Designing a minibinder for GreA

The target is transcription elongation factor GreA from Candidatus Berkelbacteria.

Target sequence: MMEEIILTDSGREKLEAELVKLKNEDLKEVAEQIKSARELGDLSENADYHQAREKQAFIAGKIAEIEYKLSHGRMADKKGGGGVVAIGSHVILKSTDGEEEYDIVGATEADPLAGKISVSSPIAKAIMGHKSGDKVEVETPAGEQKFKIKKIT

Starting binder: GKEEIIDEFLSEQKGVSEEEKEFIKSAALRMIEKLGIDEEKLEKIAERARKSKSKNKLALFLLIIMNFGDADSEFFKELRREYLEFKEELAKQ

Backbone model:
Amino acid sequence: MMEEIILTDSGREKLEAELVKLKNEDLKEVAEQIKSARELGDLSENADYHQAREKQAFIAGKIAEIEYKLSHGRMADKKGGGGVVAIGSHVILKSTDGEEEYDIVGATEADPLAGKISVSSPIAKAIMGHKSGDKVEVETPAGEQKFKIKKIT
Amino acid sequence: GKEEIIDEFLSEQKGVSEEEKEFIKSAALRMIEKLGIDEEKLEKIAERARKSKSKNKLALFLLIIMNFGDADSEFFKELRREYLEFKEELAKQ
């Protein structure tokens, strides 16, 4: 049994954009490279030709992979917190002290002042893989802070 | 400087003993030094905590600082150990 592929709106858009580039730009470029290499002579010994053919196969494989994900992926449920906290999630955390909002991002995109926290940060590690309604705790030098995951988008 | 920013923020917090303020100040100074948080950034963190509707602005201040770091770092593990020892000592009186 293959695991279910879950897509967000932004994840689907990124896959669709990548697919367009591969089909309309990269595949055409490698086809021209193959054509040019064939015009230069003996193909059995032509390293440029063989490299271009390997690149063509790689691009075709990448296209097939993306098409599979787009055809077999399910959109995340928008009602009732459609999944678990993951990279790319926007989360609302509720405590007795109020609410906090965070975007879970990669390390290079982190900006904690703007609420963009890396997957390795203390808050992200505490909530990663949890679902809406779950309670988590984060330890600080001033004590434990308790949050309930109110919403995941 | 950085120490003055932290001192000012802590003086605004109610319900925190002087002993707790001293521990928290030491922990905060070590965190910002380890994480490379400069004075300008520290001021912005303090202001975000002040402007928050949170009832516990101190906890928010510390959480924002901690989110610059890695949860699994040896540094944060040692701070957690020190906090537990501090609380144990307070319970003994």

All structures and binding outcomes here are computed predictions, not measurements.

Round 1. Binder L60 rests on target E100, and L63, also in helix 4, nestles among target I123, V138, T140, Q145 and F147. How does predicted binding shift, if at all, with L60M and L63F? Result: Sharply downward, so the starting design remains the parent. No reliable pose emerges. Phenylalanine may crowd the pocket, though L60M could share the blame.

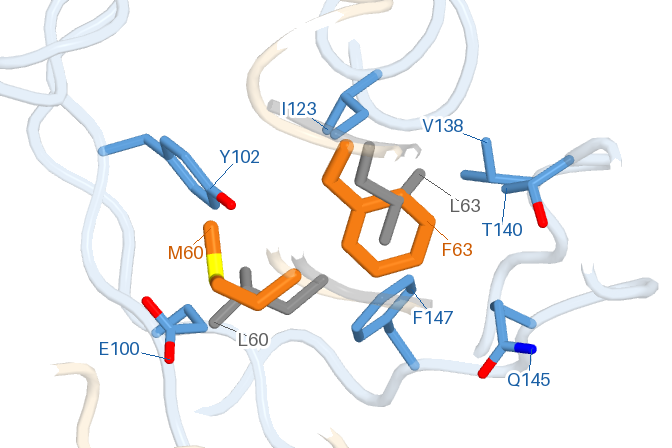
Binder L60M and L63F near target E100, I123 and F147, with old side chains gray, new ones orange and target residues blue. Only one of the repeated predictions is pictured each time, with dashes for its possible hydrogen bonds; the discussion ignores those that don't recur across predictions.

Round 2. In helix 4, L62 touches target P141 and A142, while N67 meets target P112, I117 and S121 and hydrogen-bonds to the I123 backbone. Do L62V and N67E improve or worsen predicted binding? Result: They improve it, and this becomes the parent. V62 keeps leucine's partners, and E67 adds a hydrogen bond to target S121. That bond may help, but neither mutation is tested alone.

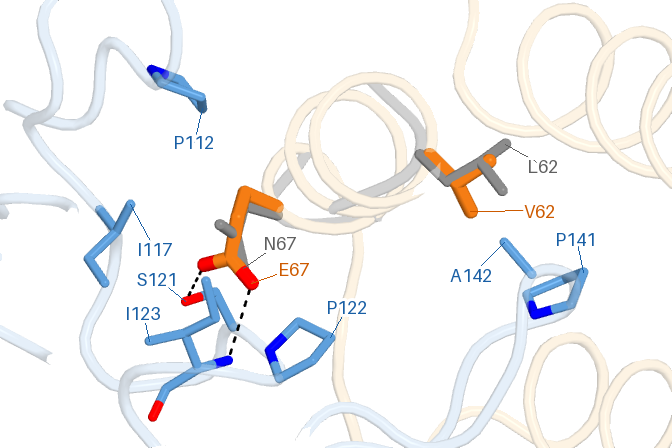
Binder L62V and N67E near target S121, I123 and P141, with the old binder laid onto the new pose.

Round 3. Loop residue S54 grazes target D97 and E100, M66 in helix 4 lies against target P122, T140 and P141, and loop residue D72 forms a salt bridge with target K125. What is the predicted consequence of S54T, M66F and D72L? Result: A steep decline, and the parent stays. The complex cannot be modelled with confidence. Leucine cannot form the salt bridge, and a rigid ring may fit poorly where methionine bends.

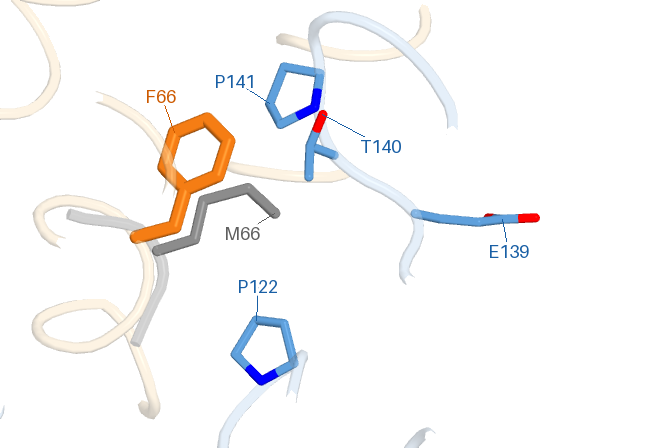
Binder M66F beside target P122, T140 and P141.

Round 4. I24 in helix 2 touches target A142, while F75 in helix 5 has no lasting target contact. Which way do I24Y and F75S shift predicted binding? Result: Far downward, so both are dropped. Y24 gains a hydrogen bond to the target's A142 backbone, but binder L63 loses target F147. Removing the F75 ring might weaken the binder's own packing.

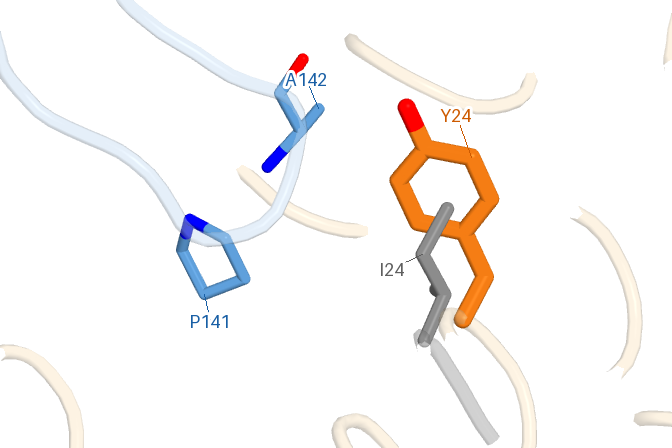
Binder I24Y beside target P141 and A142.

Round 5. G69, in the loop after helix 4, only brushes target S120, S121 and P122. Does G69A improve or worsen predicted binding? Result: It probably worsens it, and the parent stays. Alanine brushes the same residues, so the contacts offer no explanation.

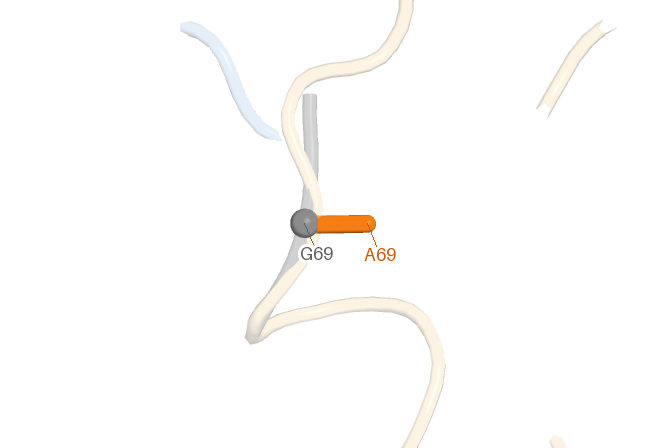
Binder G69A, with no target residue near enough to be drawn.

Round 6. Loop residue K55 leans on target D97, and their backbones share a hydrogen bond. What is the predicted consequence of K55N? Result: Negligible, so the parent keeps lysine. N55 hydrogen-bonds to D97 through both backbone and side chain, while binder S52 loses its bond to target E100. A positive charge seems unnecessary here.

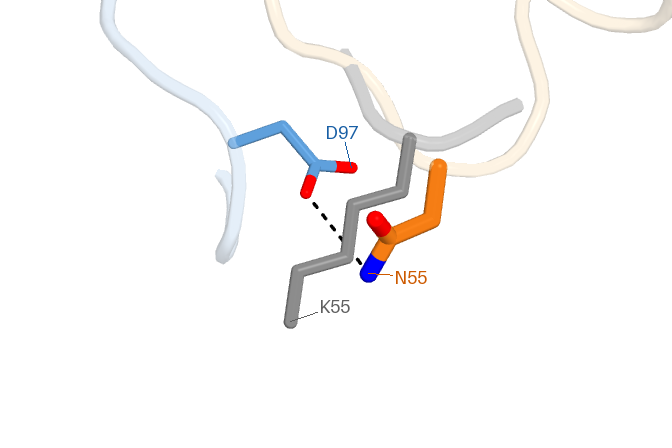
Binder K55N beside target D97, with the old binder laid onto the new pose.

Round 7. I45 in helix 3 presses on target L113, and L63 occupies the pocket around target I123 and F147. How does predicted binding shift with I45A and L63K? Result: Downward, and neither is kept. A45 hardly reaches L113. K63 gains a salt bridge to target E100 and a hydrogen bond to Q145 but loses V138 and T140. The new polar bonds apparently do not repay the hydrophobic packing lost across both sites.

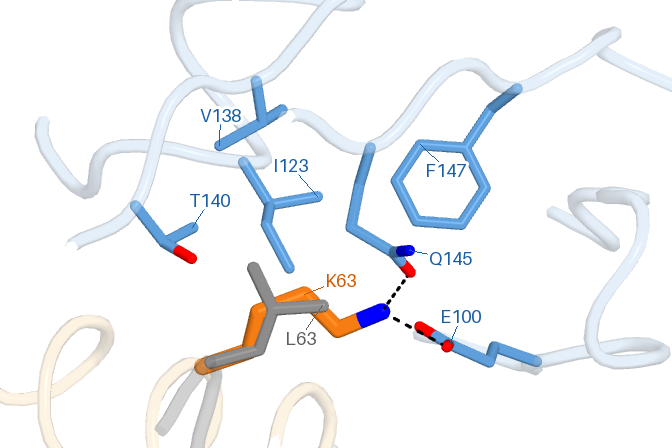
Binder L63K among target E100, I123, Q145 and F147.

Round 8. Loop residue N56 sits against target D97, and D72 pairs with target K125. Do N56V and D72F improve or worsen predicted binding? Result: They worsen it greatly, and the parent stands. No dependable pose is found. Both put hydrophobic groups beside target charges, a plausible cost, though their effects cannot be separated.

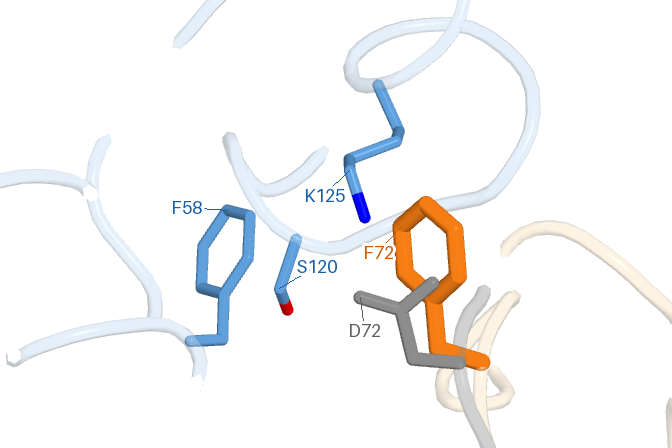
Binder D72F near target S120 and K125, with the variant laid onto the earlier design's pose.

Round 9. Binder I24 lies against target A142. What is the predicted consequence of I24D? Result: A large decline, so isoleucine stays. D24 scarcely reaches A142, and binder V62 loses target P141. A short, charged side chain likely suits this nonpolar loop tip poorly.

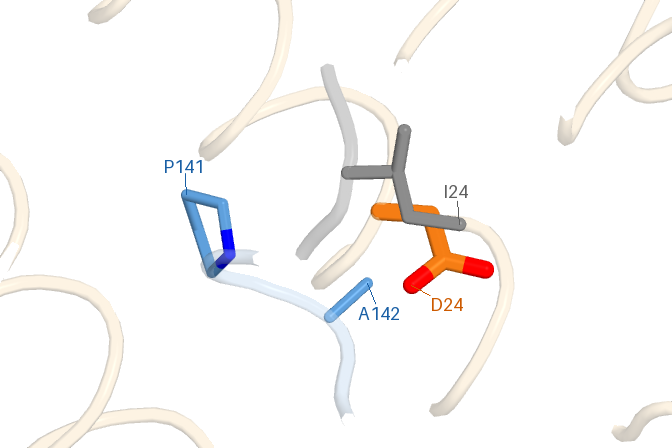
Binder I24D near target P141 and A142.

Round 10. In helix 4, A59 skims target A142 and Q145, and F68 rests on target P112. K77 in helix 5 makes no consistent target contact. How do A59F, F68A and K77N shift predicted binding? Result: Steeply downward, and all are discarded. With no trustworthy pose, the cause is uncertain; added bulk at 59 and lost proline packing at 68 are both candidates.

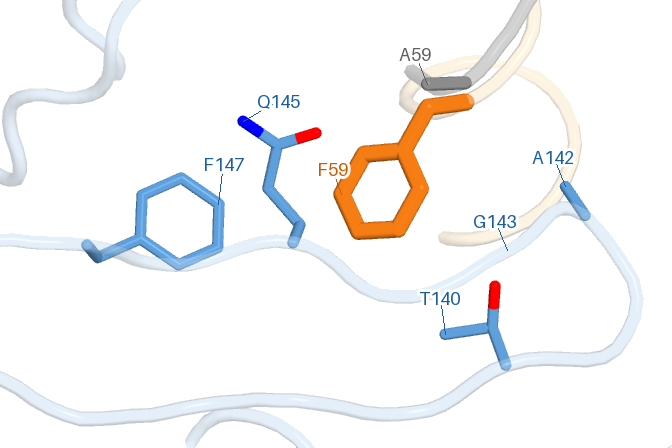
Binder A59F near target A142, Q145 and F147.

Round 11. Binder M66 spans target P122, T140 and P141. Does M66N improve or worsen predicted binding? Result: It worsens it greatly, so methionine stays. N66 no longer reaches P141, and binder F76 loses target P122. Asparagine is probably too short and polar for this proline-lined surface.

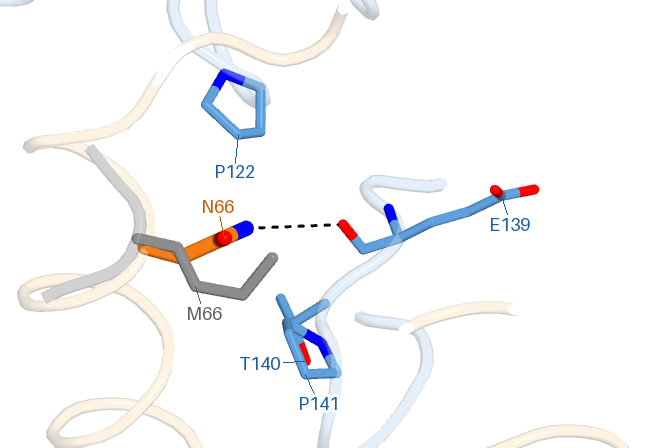
Binder M66N among target P122, T140 and P141.

Round 12. Binder D72 makes its salt bridge with target K125. What is the predicted consequence of D72K? Result: Decline, and the parent is unchanged. K72 sits near K125, likely turning attraction into repulsion. This lone mutation supports a preference for acid here, consistent with rounds 3 and 8.

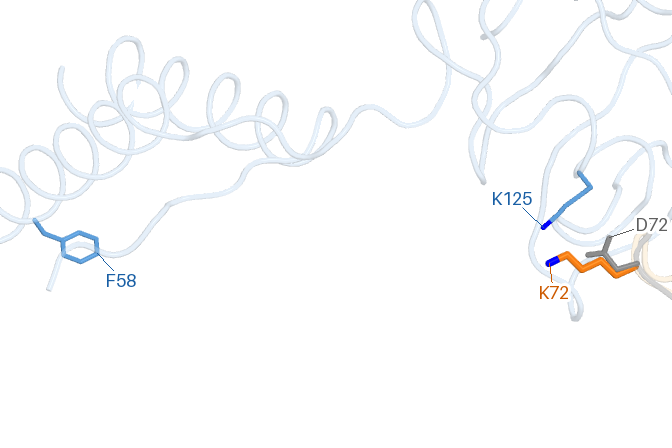
Binder D72K near target F58 and K125.

Round 13. K87 in helix 5 has no persistent target contact. How does predicted binding shift with K87R? Result: Upward, making this the parent. R87 has no steady partner in this model either, and binder R80 loses its salt bridge to target E139, so the contacts leave the gain unexplained.

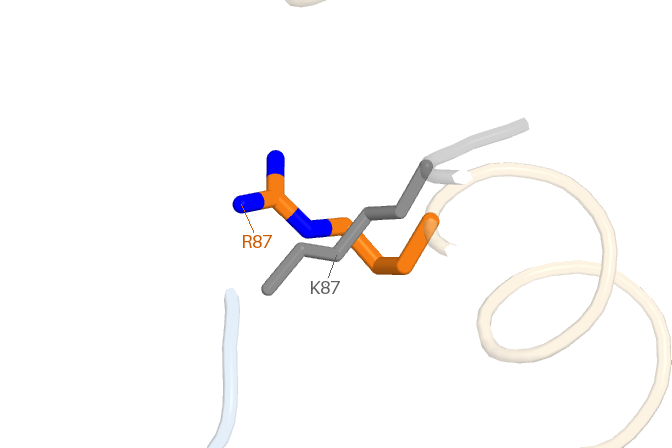
Binder K87R, with no target residue close enough to be drawn.

Round 14. Binder A59 skims target A142 and Q145, and G69 brushes target S120 to P122. E67 touches target P112 and I117 and hydrogen-bonds to S121 and the I123 backbone. Do A59K, E67A and G69A improve or worsen predicted binding? Result: They improve it, and all enter the parent. K59 lies along target E144 and Q145, hydrogen-bonding to the E144 backbone. A67 keeps only P112, A69 adds nothing, and binder R80 regains its salt bridge to target E139. Lysine's reach may outweigh the losses at 67, but no single mutation can be credited, and G69A alone was probably unfavorable.

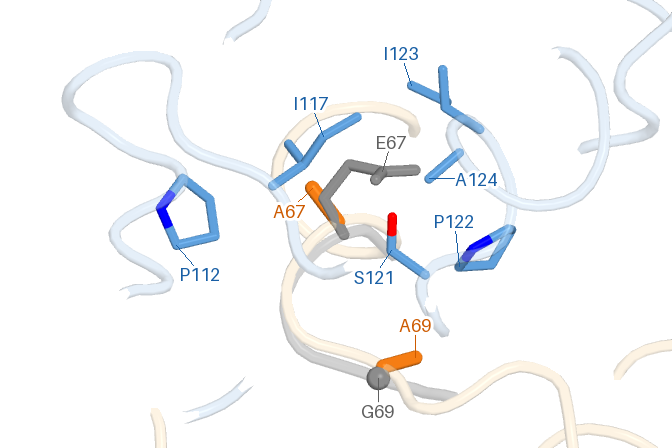
Binder E67A and G69A near target P112, S121, P122 and I123.

Round 15. Binder K59 contacts target E144 and Q145, L60 rests on target E100, and A69 grazes target S120 to P122. What is the predicted consequence of K59R, L60V and A69L? Result: A large decline, so the parent holds. R59 trades E144 for a salt bridge to target D97 and a hydrogen bond to Q145. V60 hardly reaches E100, L69 meets P122, and binder L63 loses Q145. Together they may unsettle the seating of helix 4.

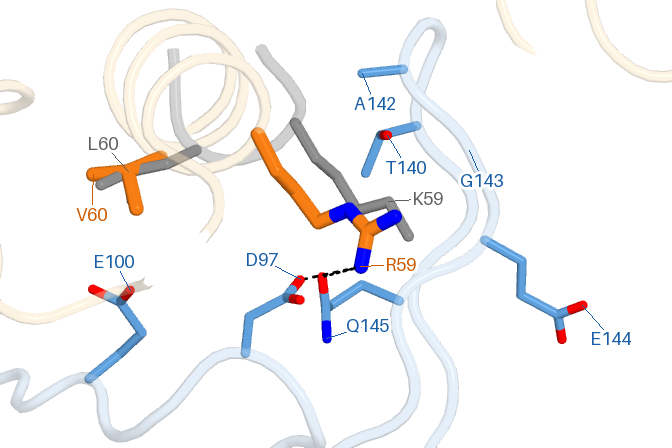
Binder K59R and L60V near target D97, E100, E144 and Q145.

Round 16. Beside the lightly engaged A69, loop residue A71 touches target P122 and shares a backbone hydrogen bond with target S120. How does predicted binding shift with A69P and A71E? Result: Far downward, and neither is kept. P69 meets target A110, E71 has no stable contact, and binder D72 loses its salt bridge to target K125. The pair probably displaces the loop.

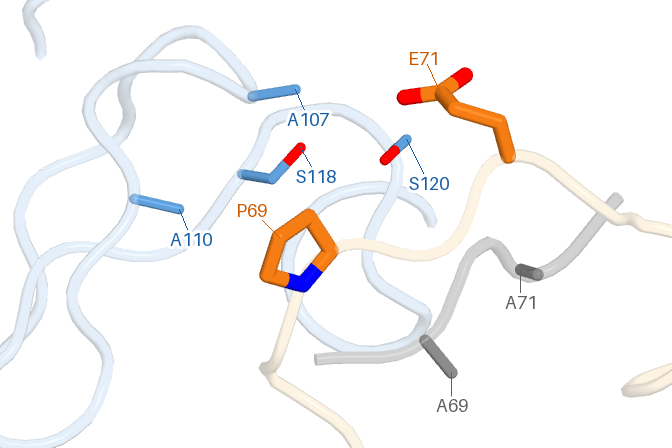
Binder A69P and A71E near target A110 and S120, with the old binder laid onto the new pose.

The best design comes from round 14 and is predicted to bind far better than the start. It carries A59K, L62V, N67A, G69A and K87R. In its confidently modelled complex, R87 does reach the target, touching G143 and hydrogen-bonding to the P141 backbone.

Final binder: GKEEIIDEFLSEQKGVSEEEKEFIKSAALRMIEKLGIDEEKLEKIAERARKSKSKNKLKLFVLIIMAFADADSEFFKELRREYLEFREELAKQ

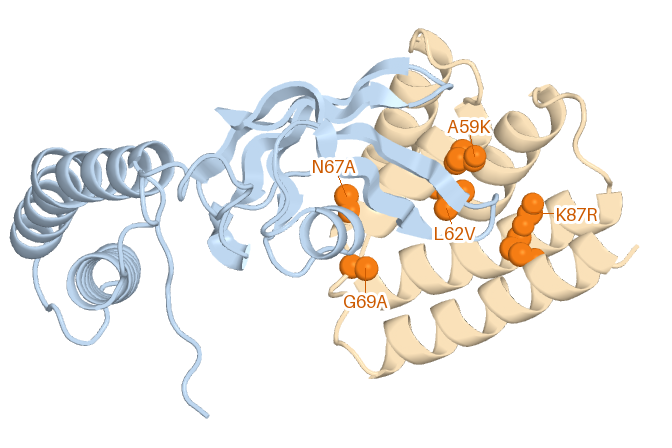
The final complex, with the target pale blue, the binder pale orange and side chains that differ from the start as orange spheres.

What does this target want? The predictions favor a hydrophobic center: binder I24 and V62 on the target's P141 loop, M66 between P122 and T140, and L63 against I123. Single mutations support nonpolar side chains at 24 and 66 most directly. Binder I45 on target L113, L60 on E100 and F68 on P112 also appear worth keeping, although they change only in combinations.

Around that center, the predictions favor an acid at binder 72 facing target K125, lysine at 59 along E144, arginine at 87, and small residues at 69 and 71 that preserve the loop's backbone bond to S120. Binder R48 and R80 pair with target E100 and E139 but are untested. Position 55 tolerates asparagine, and 67 can do without its hydrogen bonds in the final combination. The predictions discourage short polar residues in the center, a positive charge at 72 and, less certainly, new aromatic rings at the interface.